A nanobody against a Halorhabdus DUF2249 protein

A tyrosine stands out from one helix of the DUF2249 domain-containing protein from Halorhabdus, between a proline and a pair of glutamates. Together with a second helix and a nearby strand and loop, that stretch formed the target site for a nanobody. All structures and outcomes here came from computation, and no affinity was measured.

Target sequence: MPTTTLDLRDVPPPERHPKIHDAFENLESGEALQIVNDHEPKPLFYEFQAEVESFDADRYEVERRGDGEFLATLPKK

Starting nanobody: QVQLVESGGGLVQAGGSLRLSCAASGLTISTNGLGWFRQAPGKEREFVAAIRADGSTYYADSVKGRFTISRDNSKNTQYLQMNSLKPEDTAVYYCAADGSGYIDFIDDIDYWGQGTQVTVSS

Modelled complex:
């Protein structure tokens, strides 16, 4: 599954929401956005599930890495 | 000085209802993302519900259909109506506010309340 990675740890908090949505909109069908952050982004997942029809919530994945780093994968239908 | 003060917690029987309030001072809730999180003993703080500055709402799966977040901008107060309560809803509930207008990440939240205990007995 082709993925585009967005590392939010270097992004100021007010810029995160629009950057995430812009990056997801720019995906083609069957691609995914991978977000790197310090916590699992549960509020974001539920916001996408509620608001973004092209989000494939059933294939959402989260991987916890050893340094407290989280990779969340948001697939586009 | 920004303050968020929760109230309305307590002891309730399973199947019962509670309404939590979170009164804000030092910020204007209408331009903030607002939310509720909860933490049970031995567990991480988890997302419950959010209302964005634009008024849209979203909920954790475990509470959908039972809990409703709302706000009253004239009172600078947000609310969490909790219906059909279950023992697993037992936790300290925290209100949250964020100046971006969104609640996307727990670590981005600008302001937290002190918490109010909700205990649901079987």

Residues are numbered sequentially along each chain, with no antibody numbering scheme. The nanobody's framework and CDR2 lay against the helix bearing target Y46, while CDR3 reached across to target R16, H17 and the loop around H39. Each design was compared with the parent sequence, meaning the best one so far. Substitutions always refer to the nanobody.

The first design combined S56->R in CDR2 with Y102->S and D108->T in CDR3. S56 had grazed target E51, Y102 had rested on H17, and D108 had touched P13 and formed a salt bridge with R16. The set was predicted to weaken binding, and no reliable pose emerged. Losing the ring or the salt bridge may have contributed.

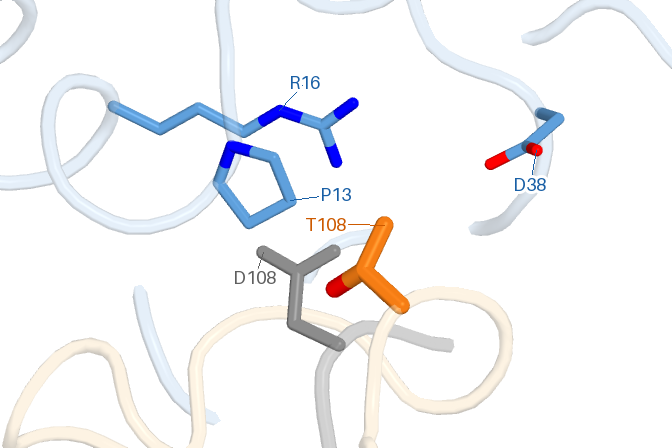
D108->T near target P13, R16 and D38, with the old side chain gray, the new one orange and target residues blue. Throughout, dashed lines are the polar contacts of just the one model drawn; the text goes by what most predictions agree on, which may be fewer bonds.

Next came F105->D, D107->S and D108->P, all in CDR3. F105 had nestled among target L8, I20, N37, P41 and L44, D107 had lain against H39 near the like charge of D38, and D108 had paired with R16. The predicted loss was large, with no dependable pose. A charge in the mostly nonpolar pocket was one plausible cause.

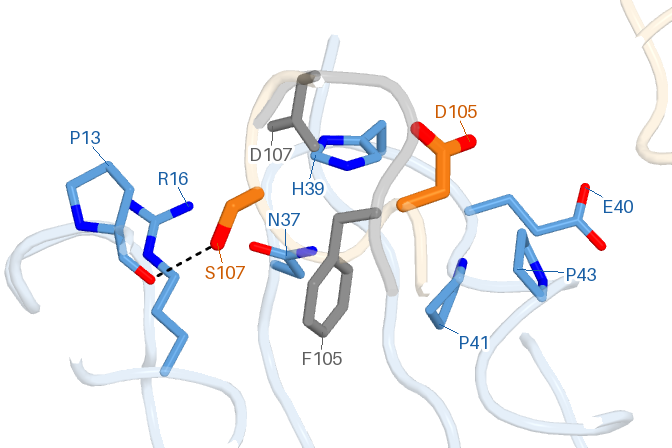
F105->D and D107->S with target residues including R16, N37, H39 and P41.

Another design made I103->K, F105->T and D108->Q, replacing the side chains on target P43, in the pocket and opposite R16. The modelled interface deteriorated sharply, and the nanobody's placement became uncertain. Two hydrophobic residues and a salt bridge had gone together, so none could be singled out.

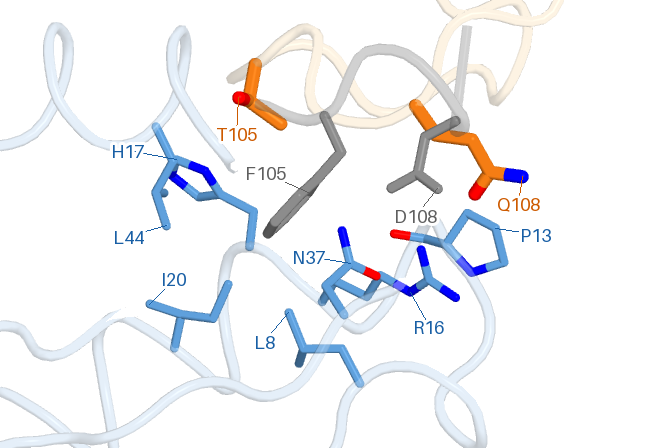
F105->T and D108->Q, overlaid on the parent's pose near target L8, R16, I20 and L44.

F105->H then changed only the ring that sat among target L8, I20 and L44. It was predicted to weaken binding greatly, again without a trustworthy pose. Histidine is also a flat ring, so its polar nitrogens were the likely trouble in these oily surroundings.

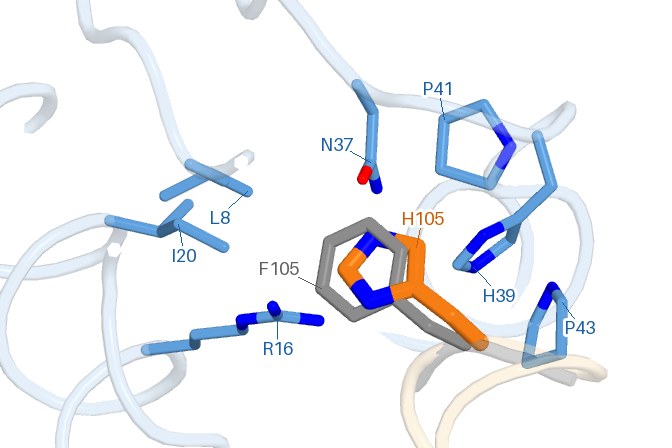
F105->H among target L8, I20, N37 and P41.

D104->I and D107->E altered two acidic CDR3 residues. D104 had hydrogen-bonded to target H17 and touched L44, close to the negative E47, while D107 had lain on H39 near D38. The result was a predicted gain, and this became the parent sequence. I104 pressed against target R16, H17 and L44 and kept the backbone hydrogen bond to L44. The longer E107 reached a hydrogen bond with N37, and nanobody F105 added contact with R16. Relief of charge repulsion and better packing probably helped, though the two substitutions were not separated.

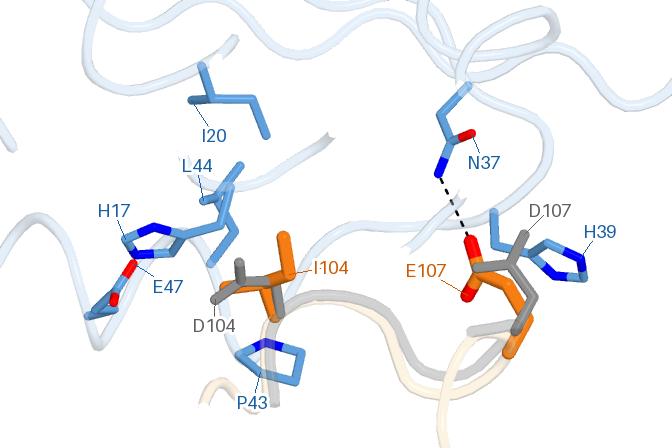
D104->I and D107->E near target H17, N37, H39, L44 and E47.

The following design paired R52->N in CDR2 with the reversions I104->D and E107->D. R52 had formed a salt bridge with target E47, I104 had covered R16, H17 and L44, and E107 had bonded to N37. A large predicted loss followed, with no credible pose. Undoing the earlier gain while removing a salt bridge probably compounded the cost.

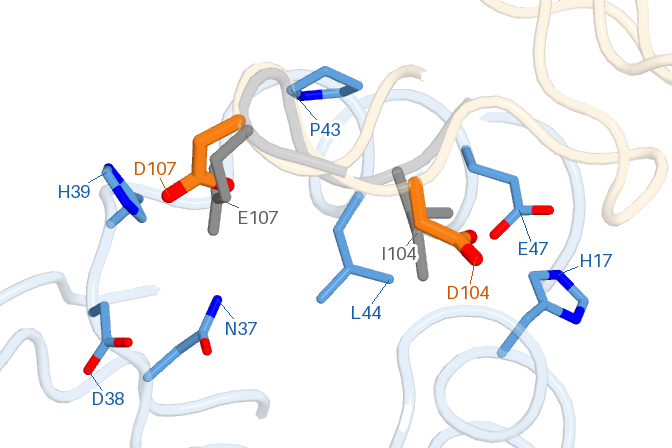
I104->D and E107->D, overlaid on the parent's pose near target H17, N37, L44 and E47.

Y102->F removed the hydroxyl from the CDR3 ring resting on target H17. Predicted binding was essentially unchanged, and the parent sequence stayed. F102 made the same contact, suggesting that the hydroxyl contributed little.

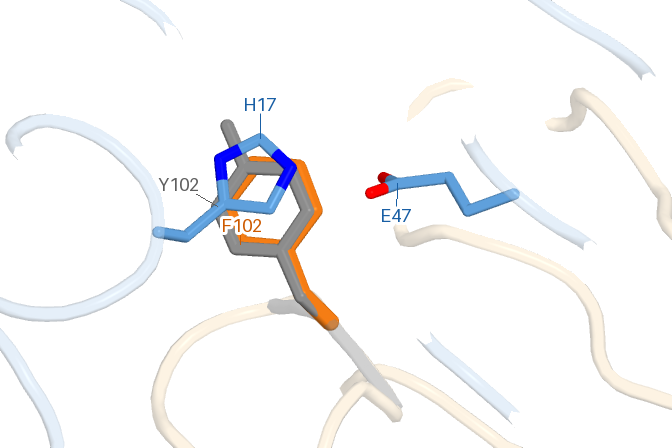
Y102->F beside target H17 and E47.

In CDR2, S56->L replaced a serine that had only brushed target E51. The modelled interface improved, and the leucine was carried forward. L56 settled against E51, nanobody R52 gained a second salt bridge to that glutamate, and framework D61 gained a backbone hydrogen bond with target Y46. The larger side chain may have steadied CDR2 along the helix.

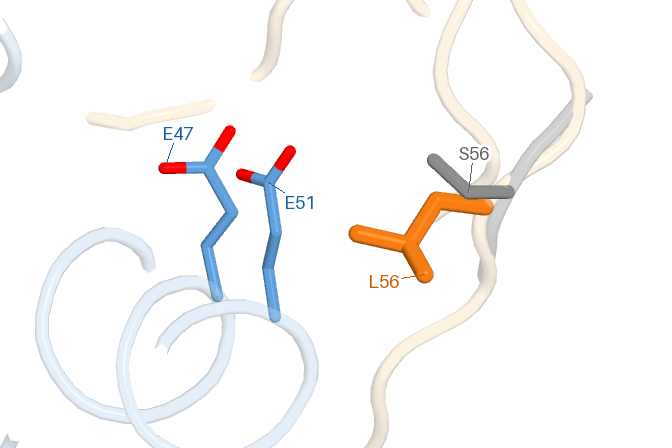
S56->L beside target E47 and E51.

R52->D and Y102->L came next, changing the arginine that bridged target E47 and E51 and the ring on H17. Together they were predicted to weaken binding severely. L102 still touched H17, but D52 had no stable partner. Nanobody I104 and E107 found new contacts with target E47 and R16 respectively, while packing was lost from Y58 to P43 and from I104 and D108 to R16. Placing an acid opposite two glutamates was the likeliest cause.

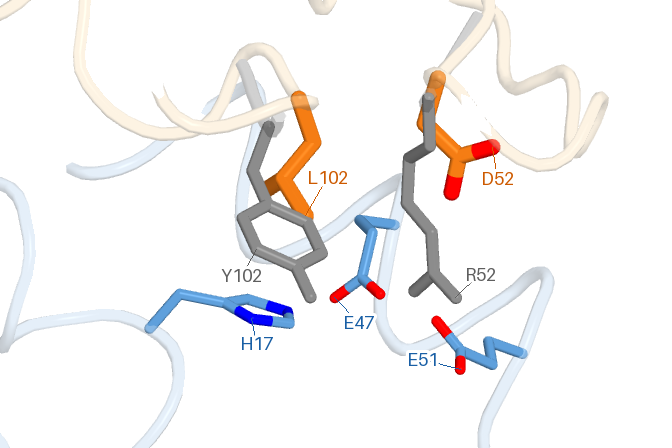
R52->D and Y102->L with target H17, E47 and E51.

Three larger side chains arrived with L56->R, Y58->W and I104->F. L56 had leaned on target E51, Y58 in CDR2 had spanned P43, Y46 and E47, and I104 had covered R16, H17 and L44. The modelled interface deteriorated badly, leaving no reliable pose. Crowding was a possible explanation.

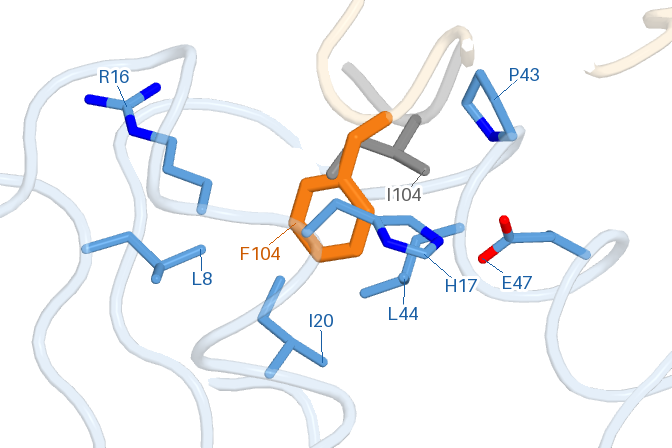
I104->F, overlaid on the parent's pose near target R16, H17, L44 and E47.

Y58->E, I104->N and F105->Y changed the ring on the target's Y46 helix, the isoleucine on L44 and the pocket residue beside L8 and I20. The predicted loss was steep, and the pose was unresolved. All three substitutions added polarity at packed positions, which may explain the result.

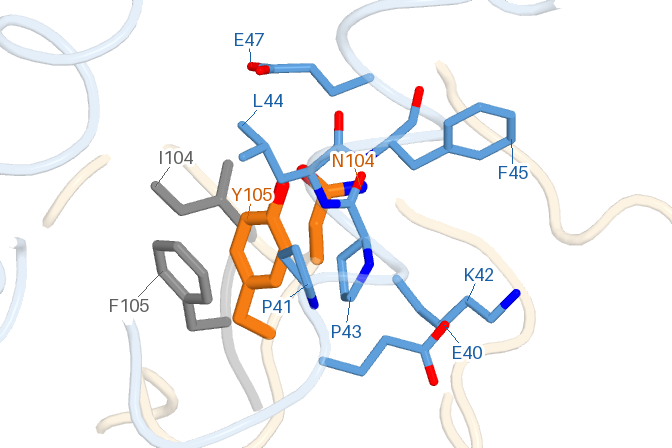
F105->Y and I104->N, overlaid on the parent's pose near target P41, P43, L44 and F45.

Within CDR3, S100->N was combined with F105->I. S100 had lacked a lasting contact, whereas F105 had touched target L8, R16, I20, N37 and P41. The pair was predicted to strengthen binding and became the parent sequence. N100 reached target P14, and I105 kept the pocket contacts except I20, although nanobody D108 lost its packing on P13 and R16. Which substitution helped was unclear, but the pocket apparently accepted a nonpolar side chain without a ring.

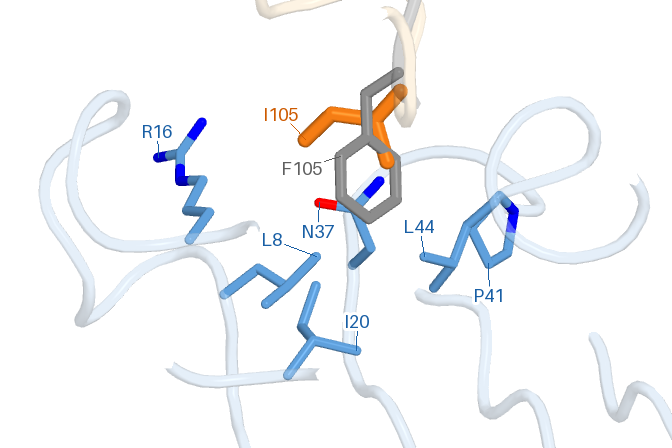
F105->I among target L8, R16, I20, N37, P41 and L44.

The next design joined T57->A in CDR2 to D98->E and Y102->F in CDR3. T57 had skimmed target A50, D98 had had no regular partner, and Y102 had rested on H17. This brought a predicted gain, and all three were kept. The new residues behaved like the old ones, and framework F37 lost its contact with target P43, so the contacts did not explain the improvement.

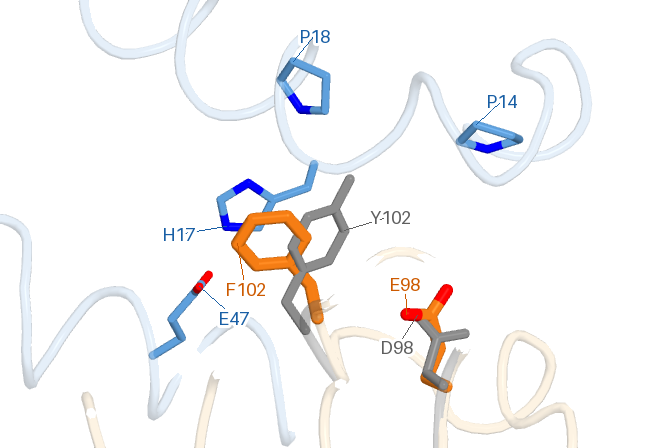
Y102->F and D98->E near target P14, H17, P18 and E47.

Y59->D replaced a CDR2 residue that had scarcely reached target Y46. The modelled interface held about level, and the substitution was not adopted. D59 remained peripheral, and a lost hydrogen bond between framework K64 and target Q49 had little apparent cost.

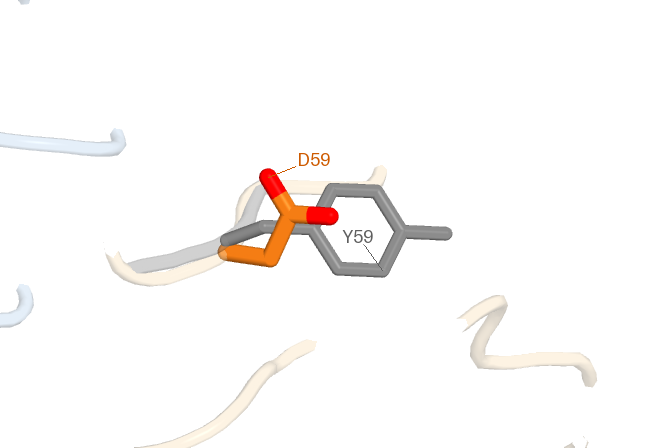
Y59->D, with no target residue close enough to be drawn.

R52->H and F102->I revisited the salt bridges to target E47 and E51 and the ring on H17. The outcome was a predicted loss. H52 hydrogen-bonded to E47 but made neither salt bridge, I102 still touched H17, and nanobody Y58 slipped off target P43. A shorter, mostly neutral histidine probably could not stand in for arginine, though the lost ring may also have mattered.

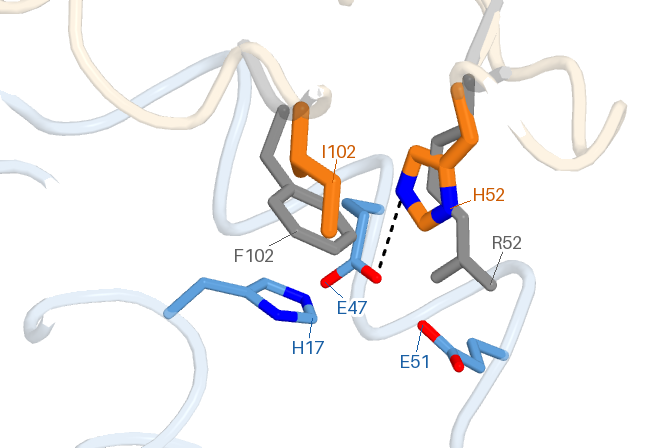
R52->H and F102->I with target H17, E47 and E51.

Y58->E, I103->V and I106->T changed the tyrosine on target P43, Y46 and E47 and the CDR3 isoleucines on P43 and H39. They were predicted to weaken binding substantially, and no convincing pose remained. Reduced hydrophobic contact and a new acid near E47 were both plausible reasons.

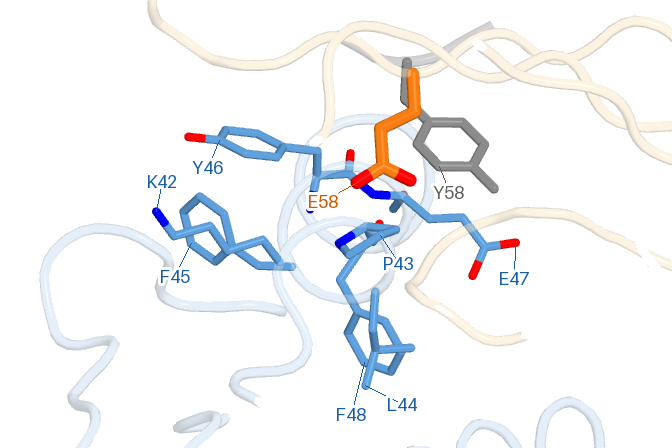
Y58->E, overlaid on the parent's pose near target P43, Y46 and E47.

The best design overall carried S56->L, T57->A, D98->E, S100->N, Y102->F, D104->I, F105->I and D107->E. Its interface was modelled with confidence, and it represented a large predicted gain over the start.

Final nanobody: QVQLVESGGGLVQAGGSLRLSCAASGLTISTNGLGWFRQAPGKEREFVAAIRADGLAYYADSVKGRFTISRDNSKNTQYLQMNSLKPEDTAVYYCAAEGNGFIIIIEDIDYWGQGTQVTVSS

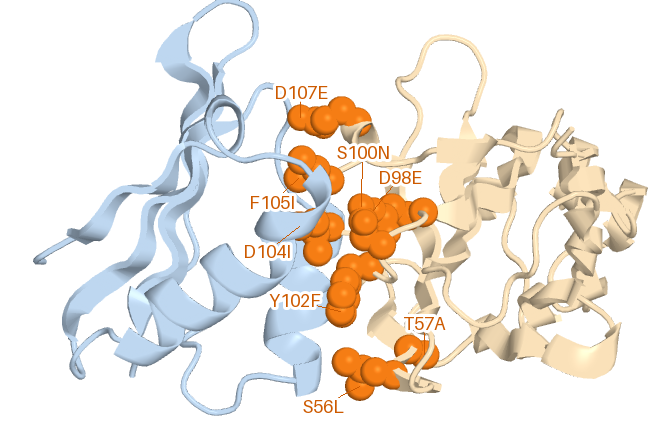
The final complex, with the target pale blue, the nanobody pale orange and side chains that differ from the start as orange spheres.

For this target, the predictions favored a hydrophobic CDR3 stretch from 103 to 106. Isoleucine at 104 covered target R16, H17 and L44 while its backbone bonded to L44, and isoleucine or phenylalanine at 105 occupied the pocket by L8 and P41. Around that core, the favored nanobody had an aromatic ring at 102 on target H17, glutamate at 107 reaching N37 and H39, and aspartate at 108 paired with R16.

Along the target's Y46 helix, the predictions favored arginine at 52 facing E47 and E51, leucine at 56 against E51, and tyrosine at 58, alongside framework F47, A60 and D61 on Y46. They argued against polar side chains at 105, acids at 52, 58 or 104, and extra bulk at 58 and 104 together. Of those warnings, only histidine at 105 was tested alone, and the rest were inferred from combined substitutions.